# Designing a nanobody against a DUF4440 protein

The target is a DUF4440 domain-containing protein from Pseudomonadota.

Target sequence: MTTQKDIMELERRFWQAMVDMDVDTAISLLDRDSVSVSGGGIHAFTPDEYKAMALAGDGRITAFEFSDERVIFPTPDVAVASYRADQSFTVGGERHDMVVYDTTTWVRKNGAWVASAHTETPRQPAS

Starting nanobody, numbered sequentially along the chain: EVQVVESGGGLVQPGGSLRLSCAASGFPPGSYIFAIGWYRQAPGNQHERVAIIKLDGSTKYPDSVKGRFTISRDNAKNTGYLQMNSLKSEDTAVYYCATVLIDLGLIIDSYWGQGTQVTVSS

Folding the sequences together gives this model.
């Protein structure tokens, strides 16, 4: 039986793979066709496209911490994880901090969980 | 392909003002600009960051320009601006805009424009 803790461990495994620059682990957790949604729109992608983008960039996430974690299971084979992530990253030799509010839809296929959809909402300025 | 284009450079007398613009386009769907930075380079020197603005509105300036330069951004237009006041001869340089793009939860890279010349002389 898959629990909220199990799903959040998959999420941490993906984020840790980004920190470690372990692209093979990251793509092993992706569905064959996935979508990413942010304020810039919708980006449909495959594991090969994710790998190409991850290897091309100079940026890297160096640390993260999840909070406000919630997981719902619309069916036993579908999980929607939501969380706040406080992350640090470097790009162009410069360090930055960022807060995002993200979701990931995990789907169980052939006994393995894969990420099929992801949303990312950066924390906005107070208005 | 992502394009970053600076404009607004030119020749100005000491004590004068210029407003630089940075227009960014060609982003993959689903991507967004986390940060816009202005950098300058005089001959024989490395790039110096003179302003940066993040998506949350926070800004940073080095002491050499603080109080004289102001960065802003218009997220709806993917455009950044650098207002430069009380210009000095030491501000003479090529000014570059750089954007930090995020897509798929990845920090993709900094995308740089070709630069715009600012010359402060009598």
């Amino acid at each position: 039986m898959t629990t909220q803790k199990d799903i959040m461990e998959l999420e941490r495994r993906f984020w840790q793979a980004m920190v470690d620059m372990d692209v093979d682990t990251a793509i092993s957790l992706l569905d064959r066709d996935s979508v990413s949604v942010s304020g810039g729109g919708i980006h449909a992608f495959t594991p090969d496209e994710y790998k190409a983008m991850a290897l091309a960039g100079d940026g890297r996430i160096t640390a993260f911490e999840f909070s406000d974690e919630r997981v719902i299971f619309p069916t036993p084979d579908v999980a929607v994880a939501s969380y706040r992530a406080d992350q640090s990253f470097t790009v162009g030799g410069e360090r930055h901090d960022m807060v995002v509010y993200d979701t990931t839809t995990w789907v169980r296929k052939n006994g393995a969980w894969v990420a099929s959809a992801h949303t990312e909402t950066p924390r906005q300025p107070a208005s | 392909e992502v394009q970053v284009v600076e404009s607004g450079g030119g020749l100005v007398q000491p004590g004068g003002s210029l407003r630089l613009s940075c227009a960014a386009s060609g982003f993959p769907p689903g991507s967004y600009i986390f940060a816009i930075g202005w950098y300058r380079q005089a001959p024989g020197n490395q790039h110096e960051r003179v302003a940066i603005i993040k998506l949350d509105g926070s800004t940073k300036y080095p002491d050499s320009v603080k109080g004289r330069f102001t960065i802003s951004r218009d997220n709806a237009k993917n455009t950044g601006y650098l207002q430069m006041n009380s210009l000095k001869s030491e501000d003479t340089a090529v000014y570059y805009c750089a954007t930090v793009l995020i897509d798929l939860g990845l920090i993709i890279d900094s995308y740089w424009g070709q630069g715009t010349q600012v010359t402060v002389s009598s």

All structures and binding changes here are computed by a model that assesses each variant's interface; none is measured.

## CDR1 and CDR2

Problem: What does changing the binder's Leu55 to Ile do in CDR2?

Solution: Predicted affinity rises over the starting design, and this variant becomes the reference, the best design so far, on which later edits build. Both side chains rest against target Pro122. The benefit may be indirect, as binder Lys54 gains a hydrogen bond to the target's Asp97 backbone and binder Val100 reaches target Phe89.

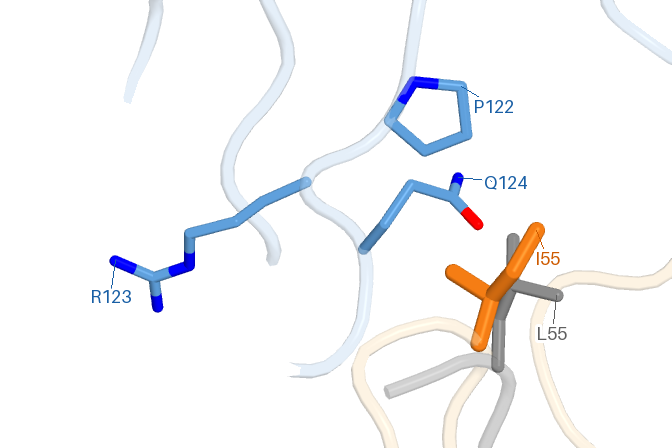
Leu55 to Ile, with the old side chain gray, the new one orange, and target Pro122, Arg123 and Gln124 blue. Dashes in these pictures mark polar contacts in a single prediction; the text counts only contacts that most of the models share.

Problem: How does Tyr32 to Asp in the binder's CDR1 fare?

Solution: The variant is a poorer predicted binder. Tyrosine lies against target Ser38 and Pro122 and hydrogen-bonds to Glu120. Aspartate instead bonds to Ser38 and the Gly40 backbone, which apparently cannot replace the ring's surface and reach.

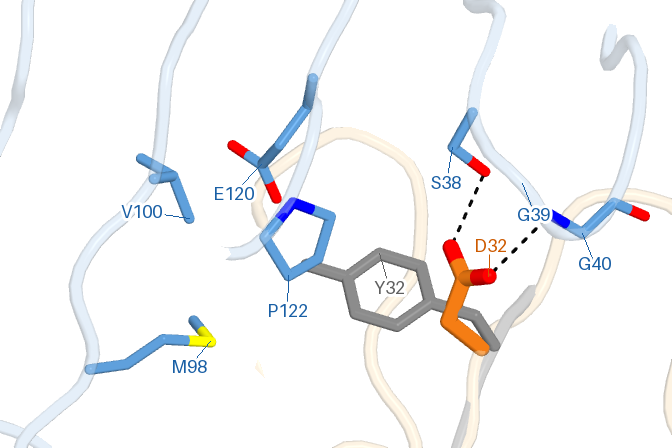
Tyr32 to Asp, with target Ser38, Gly40, Glu120 and Pro122.

Problem: What follows from editing binder Asp56 to Ser in CDR2?

Solution: Predicted binding is about the same, so the reference stays. The salt bridge to target Arg123 disappears. Either it contributes little, or gains elsewhere, such as binder Tyr32 meeting target Met98, offset it.

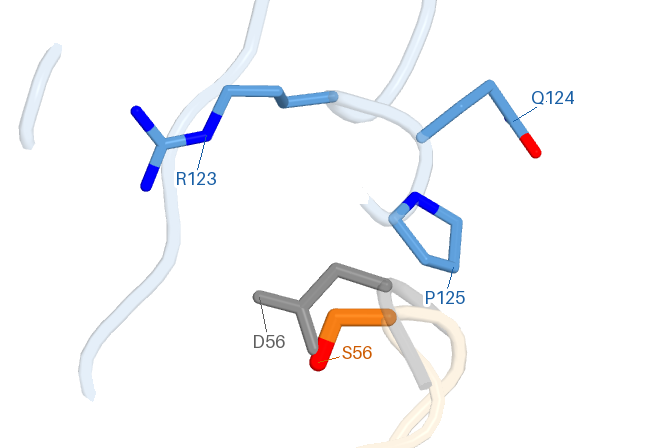
Asp56 to Ser beside target Arg123, Gln124 and Pro125.

Problem: What about binder Tyr32 to Ala?

Solution: Predicted affinity falls sharply. Alanine keeps no stable contact with the target, giving up both the Glu120 hydrogen bond and the fit against Ser38 and Pro122. A methyl group is probably too small to bridge this space.

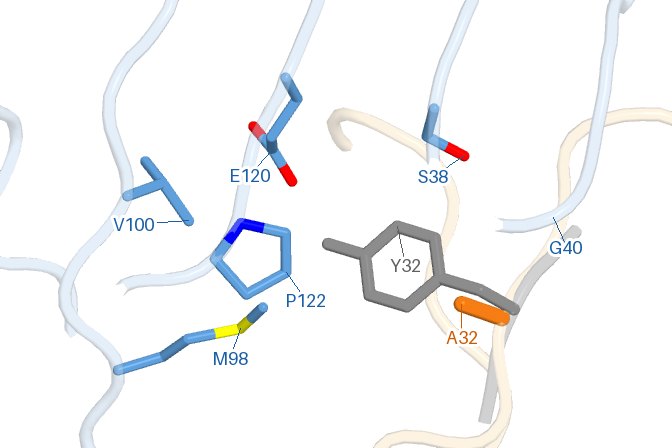
Tyr32 to Ala, with target Ser38, Met98, Glu120 and Pro122.

## CDR3 and the CDR1 backbone contacts

Problem: How do the binder edits Gly30 to Asp and Phe34 to Tyr in CDR1 combine with Asp109 to Asn in CDR3?

Solution: The variant comes out behind in the prediction. Asp30 hydrogen-bonds to target Ser36 and His43, Tyr34 bonds to the Asp97 backbone, and Asn109 replaces a like-charge encounter with target Asp58 with a bond to its backbone. However, binder Asp103 loses its bond to His43, Lys54 its bond to Asp97, and Asp56 its salt bridge. New bonds may simply displace old ones, though no single edit can be blamed.

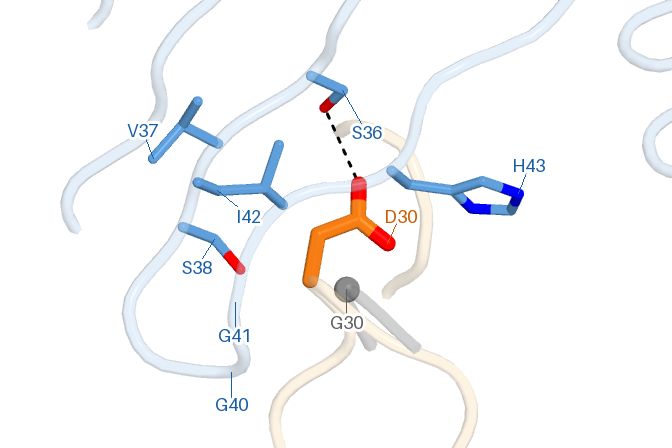
Gly30 to Asp among target Ser36, Ser38, Ile42 and His43.

Problem: What is the effect of binder Leu106 to Gly in CDR3?

Solution: The variant is predicted to bind more tightly and becomes the reference. Leucine's contacts with target Tyr50, Met53 and Ala54 vanish, but binder Ile107 shifts from target Gly59 and Ile61 onto Tyr50 and Met53. Glycine's flexibility may let the loop settle better while its neighbour covers the helix.

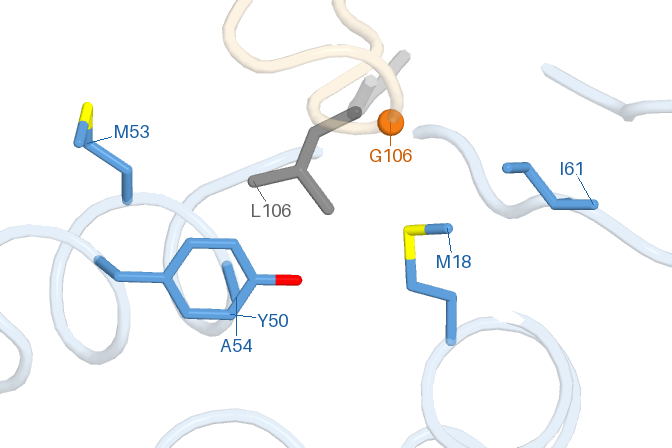
Leu106 to Gly, with target Met18, Tyr50, Met53, Ala54 and Ile61.

Problem: What happens with Val100 to Ile, Asp109 to Asn and Ser110 to Gln together in the binder's CDR3?

Solution: This is a better predicted binder, and all three edits enter the reference. Ile100 keeps target Phe89 and Val91 and also reaches His96. Asn109 retains a hydrogen bond to the target's Asp58 backbone without the charge repulsion. Gln110 trades a side-chain bond to Asp58 for contact with Val91. Fuller packing and charge relief are both plausible causes, but their shares cannot be separated.

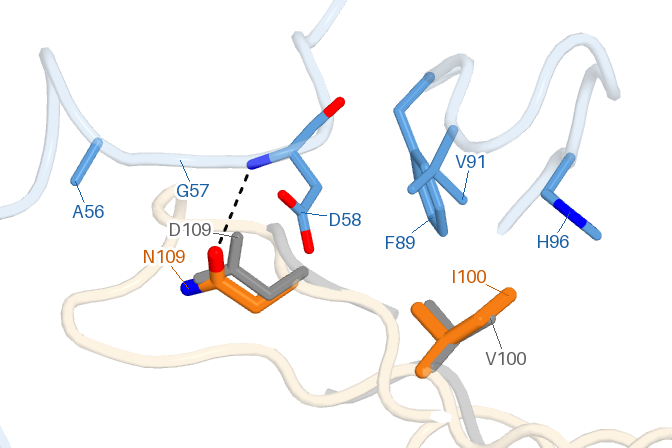
Asp109 to Asn and Val100 to Ile, with target Asp58, Phe89, Val91 and His96.

Problem: How does binder Gly30 to Ser fare alongside the reversions Ile100 to Val and Asn109 to Asp?

Solution: Predicted affinity falls. Ser30 gains contacts with target Ile42 and His43 but loses glycine's backbone bond to Gly40. Val100 no longer reaches target His96, and Asp109 again puts negative charge near target Asp58. Any of these could contribute.

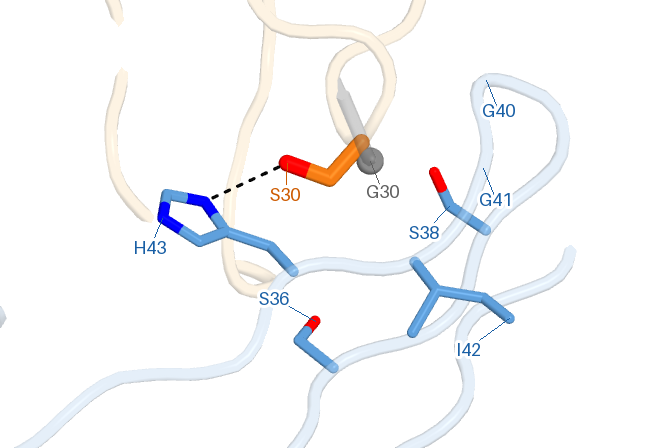
Gly30 to Ser near target Ser38, Gly40, Ile42 and His43.

## The rim and the aromatic patches

Problem: What does binder Asp56 to Leu do?

Solution: The variant is predicted to bind more weakly. In this reference, aspartate only grazes target Arg123, Gln124 and Pro125. Leucine leans on Arg123 and Pro125, but binder Tyr32 loses target Met98 and binder Lys54 loses its bond to target Asp97. A hydrophobic group may suit this largely polar stretch poorly.

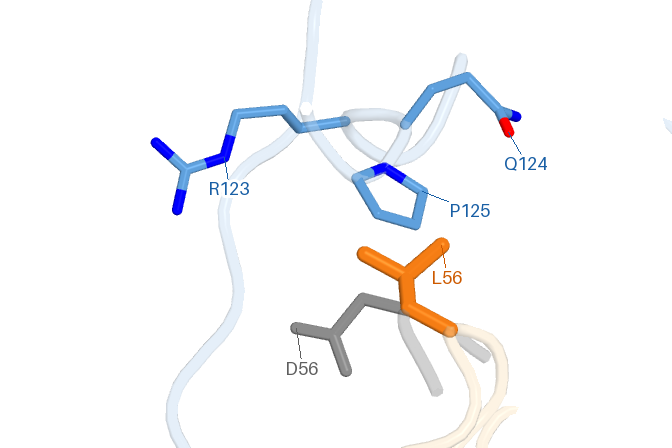
Asp56 to Leu beside target Arg123, Gln124 and Pro125.

Problem: How does the binder respond to Ser31 to His in CDR1?

Solution: The prediction is essentially unchanged, and serine stays. Either residue only skims target Ser38 and Gly40, so this side chain probably contributes little.

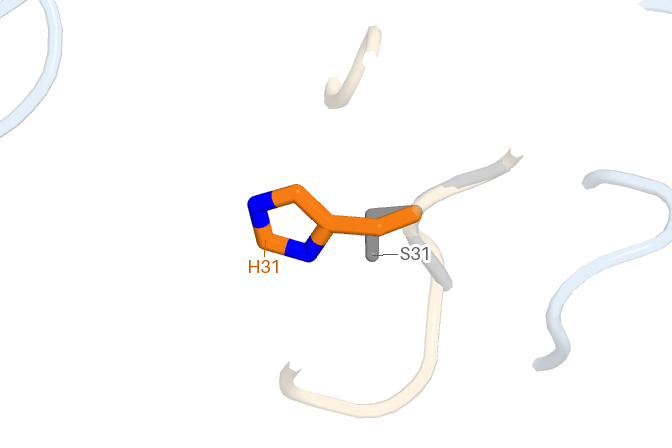
Ser31 to His, with no target residue close enough to be drawn.

Problem: What comes of binder Gly105 to Leu in CDR3?

Solution: Predicted affinity holds about level, and the edit is not kept. Where glycine makes little contact, leucine nestles among target Phe14, Phe45, Tyr50 and His118, and its backbone hydrogen-bonds to Tyr50. Binder Asp103 loses its hold on target His43, however, which may cancel the gain.

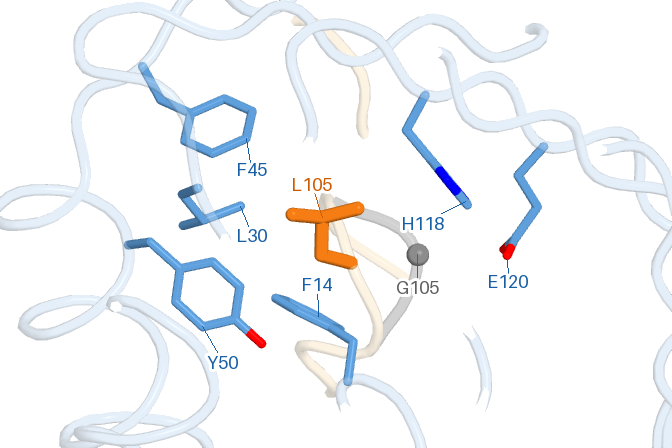
Gly105 to Leu among target Phe14, Phe45, Tyr50 and His118.

Problem: What about binder Phe34 to Met?

Solution: The variant roughly ties with the reference in the prediction, so phenylalanine remains. Methionine keeps target Phe89 and Met98 but loses His96. A flexible hydrophobic chain seems able to do most of the ring's work.

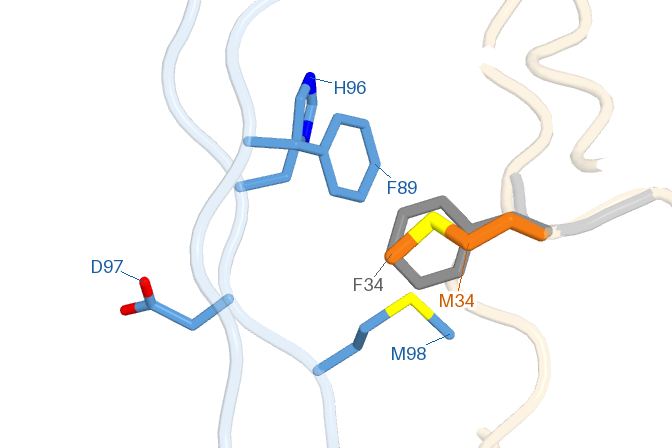
Phe34 to Met, with target Phe89, His96, Asp97 and Met98.

Problem: How do binder Ile55 to Trp, Asp56 to Phe and Ile100 to Ala work together?

Solution: The variant comes out far behind in the prediction. Trp55 still meets target Pro122, and Phe56 spreads along Pro122 through Pro125. Ala100 loses target Phe89 and His96 and scarcely reaches Val91, while the binder's framework Tyr39 lets go of target Glu94. Uncovering this patch may outweigh the added rim contact, though the bulky CDR2 edits could also hurt.

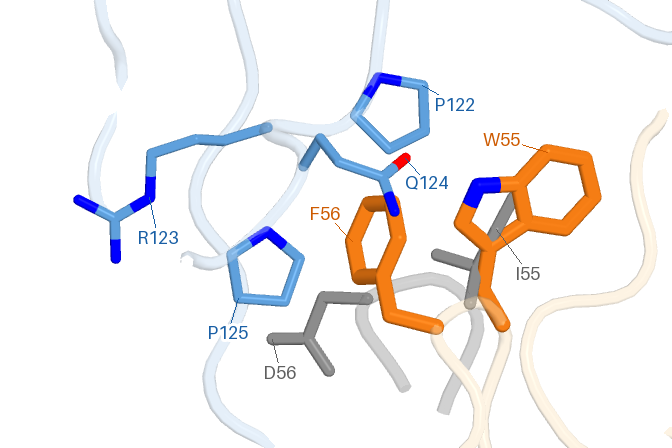
Asp56 to Phe and Ile55 to Trp along target Pro122, Arg123, Gln124 and Pro125.

## Around target Tyr50 and the C-terminal segment

Problem: What does binder Gly105 to Met bring?

Solution: Predicted binding hardly moves, and the reference stands. Methionine contacts target Phe14, Phe45 and His118, with a backbone bond to Tyr50. As with leucine, binder Asp103 stops resting against target His43, suggesting a similar trade.

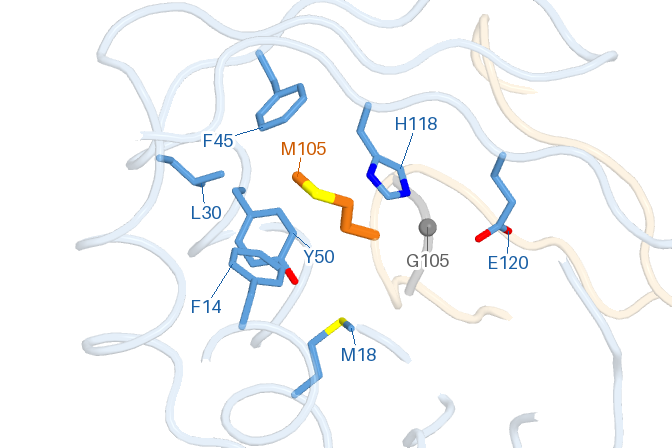
Gly105 to Met among target Phe14, Phe45, Tyr50 and His118.

Problem: How does binder Tyr32 to Pro compare with the reference?

Solution: It is a poorer predicted binder. Tyrosine here touches target Ser38, Met98 and Pro122 and hydrogen-bonds to Glu120, whereas proline merely brushes Ser38 and Gly40. Like aspartate and alanine, it appears too short for the site.

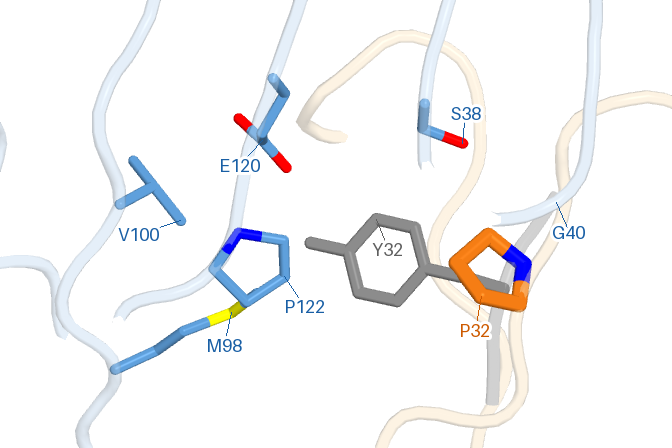
Tyr32 to Pro, with target Ser38, Gly40, Met98, Glu120 and Pro122.

Problem: What results from combining binder Ser31 to His, Asp56 to Trp and Gln110 to Asn?

Solution: Predicted affinity falls. His31 and Asn110 keep their predecessors' contacts. Trp56 lies along target Arg123 through Pro125 and bonds to the Arg123 backbone, while binder Lys54 loses its bond to target Asp97. The resemblance to the Leu56 variant makes tryptophan a suspect, but this combination does not isolate it.

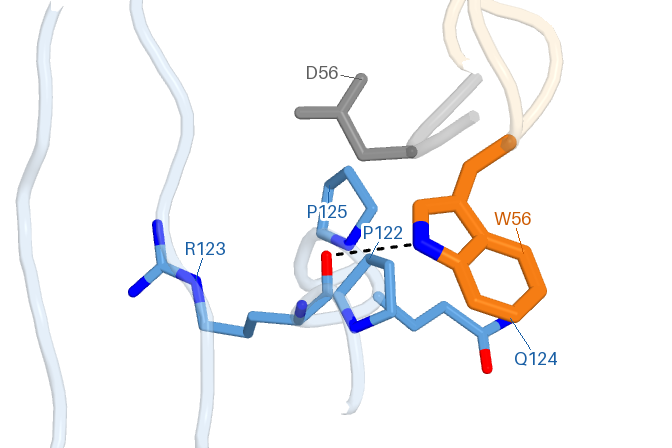
Asp56 to Trp beside target Pro122, Arg123, Gln124 and Pro125.

Problem: What is the effect of binder Asp56 to Glu?

Solution: Predicted affinity is much the same, and aspartate stays. The longer chain reaches target Gln124 with no other contacts changing, consistent with a peripheral site that tolerates polar residues.

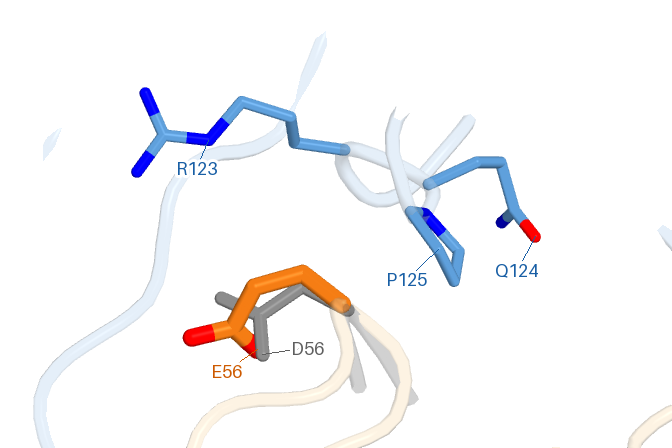
Asp56 to Glu beside target Arg123, Gln124 and Pro125.

Problem: How does binder Gly105 to Arg fare?

Solution: It comes out about even in the prediction and is not carried forward. Arginine forms a salt bridge with target Glu11 and lies against Phe14, Tyr50 and His118. Binder Asp103 again loses contact with target His43, possibly offsetting these additions.

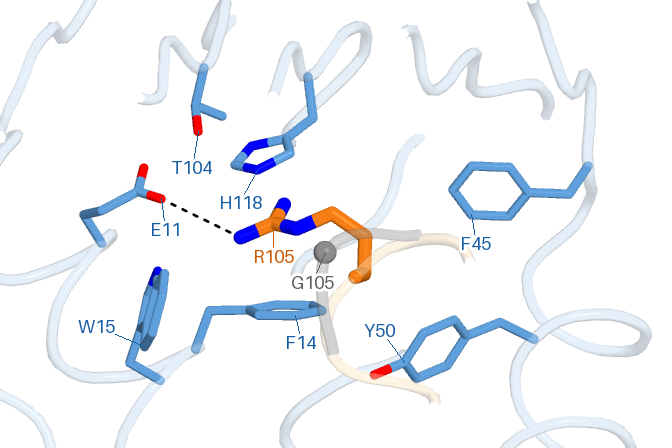
Gly105 to Arg, with target Glu11, Phe14, Tyr50 and His118.

## The whole interface

The best design carries Leu55 to Ile, Val100 to Ile, Leu106 to Gly, Asp109 to Asn and Ser110 to Gln. It is a far better predicted binder than the start, and its interface is modelled with confidence.

Final sequence: EVQVVESGGGLVQPGGSLRLSCAASGFPPGSYIFAIGWYRQAPGNQHERVAIIKIDGSTKYPDSVKGRFTISRDNAKNTGYLQMNSLKSEDTAVYYCATILIDLGGIINQYWGQGTQVTVSS

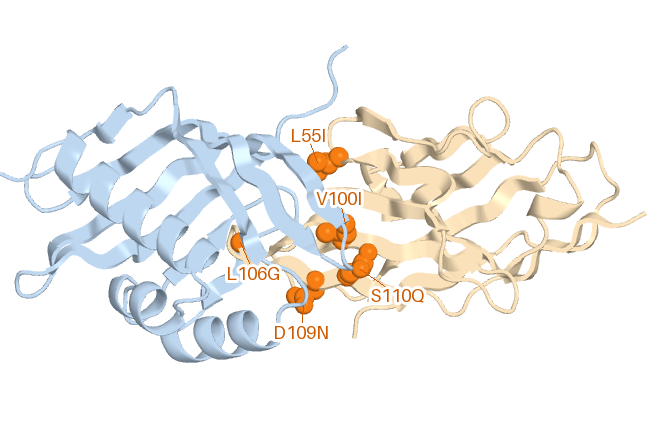
The final complex, with the target pale blue, the binder pale orange and the side chains that differ from the start as orange spheres.

In the binder's CDR1, the predictions favor tyrosine at 32, reaching target Glu120, and a hydrophobic residue such as Phe or Met at 34 against target Phe89 and Met98. Gly30 supplies backbone bonds, and its replacements appear only in combinations that fall behind. In CDR2 they favor Ile over Leu at 55 and a polar residue at 56. Framework Tyr39 and Arg49 hold target Glu94.

In CDR3, they favor glycine at 106, with Ile107 covering the target's Tyr50 helix and Ile108 pairing with the backbone of target Asp58 and Gly59. Ile100, Asn109 and Gln110 are favored as a set, covering the target's Val91 region and leaving a neutral group beside Asp58.

The predictions argue against short side chains at binder position 32 and bulky hydrophobic ones at 56. Less certainly, they also disfavor a small residue at 100 or negative charge at 109. Larger residues at 31 or 105 bring no predicted gain, so added contacts are best weighed against the ones they displace.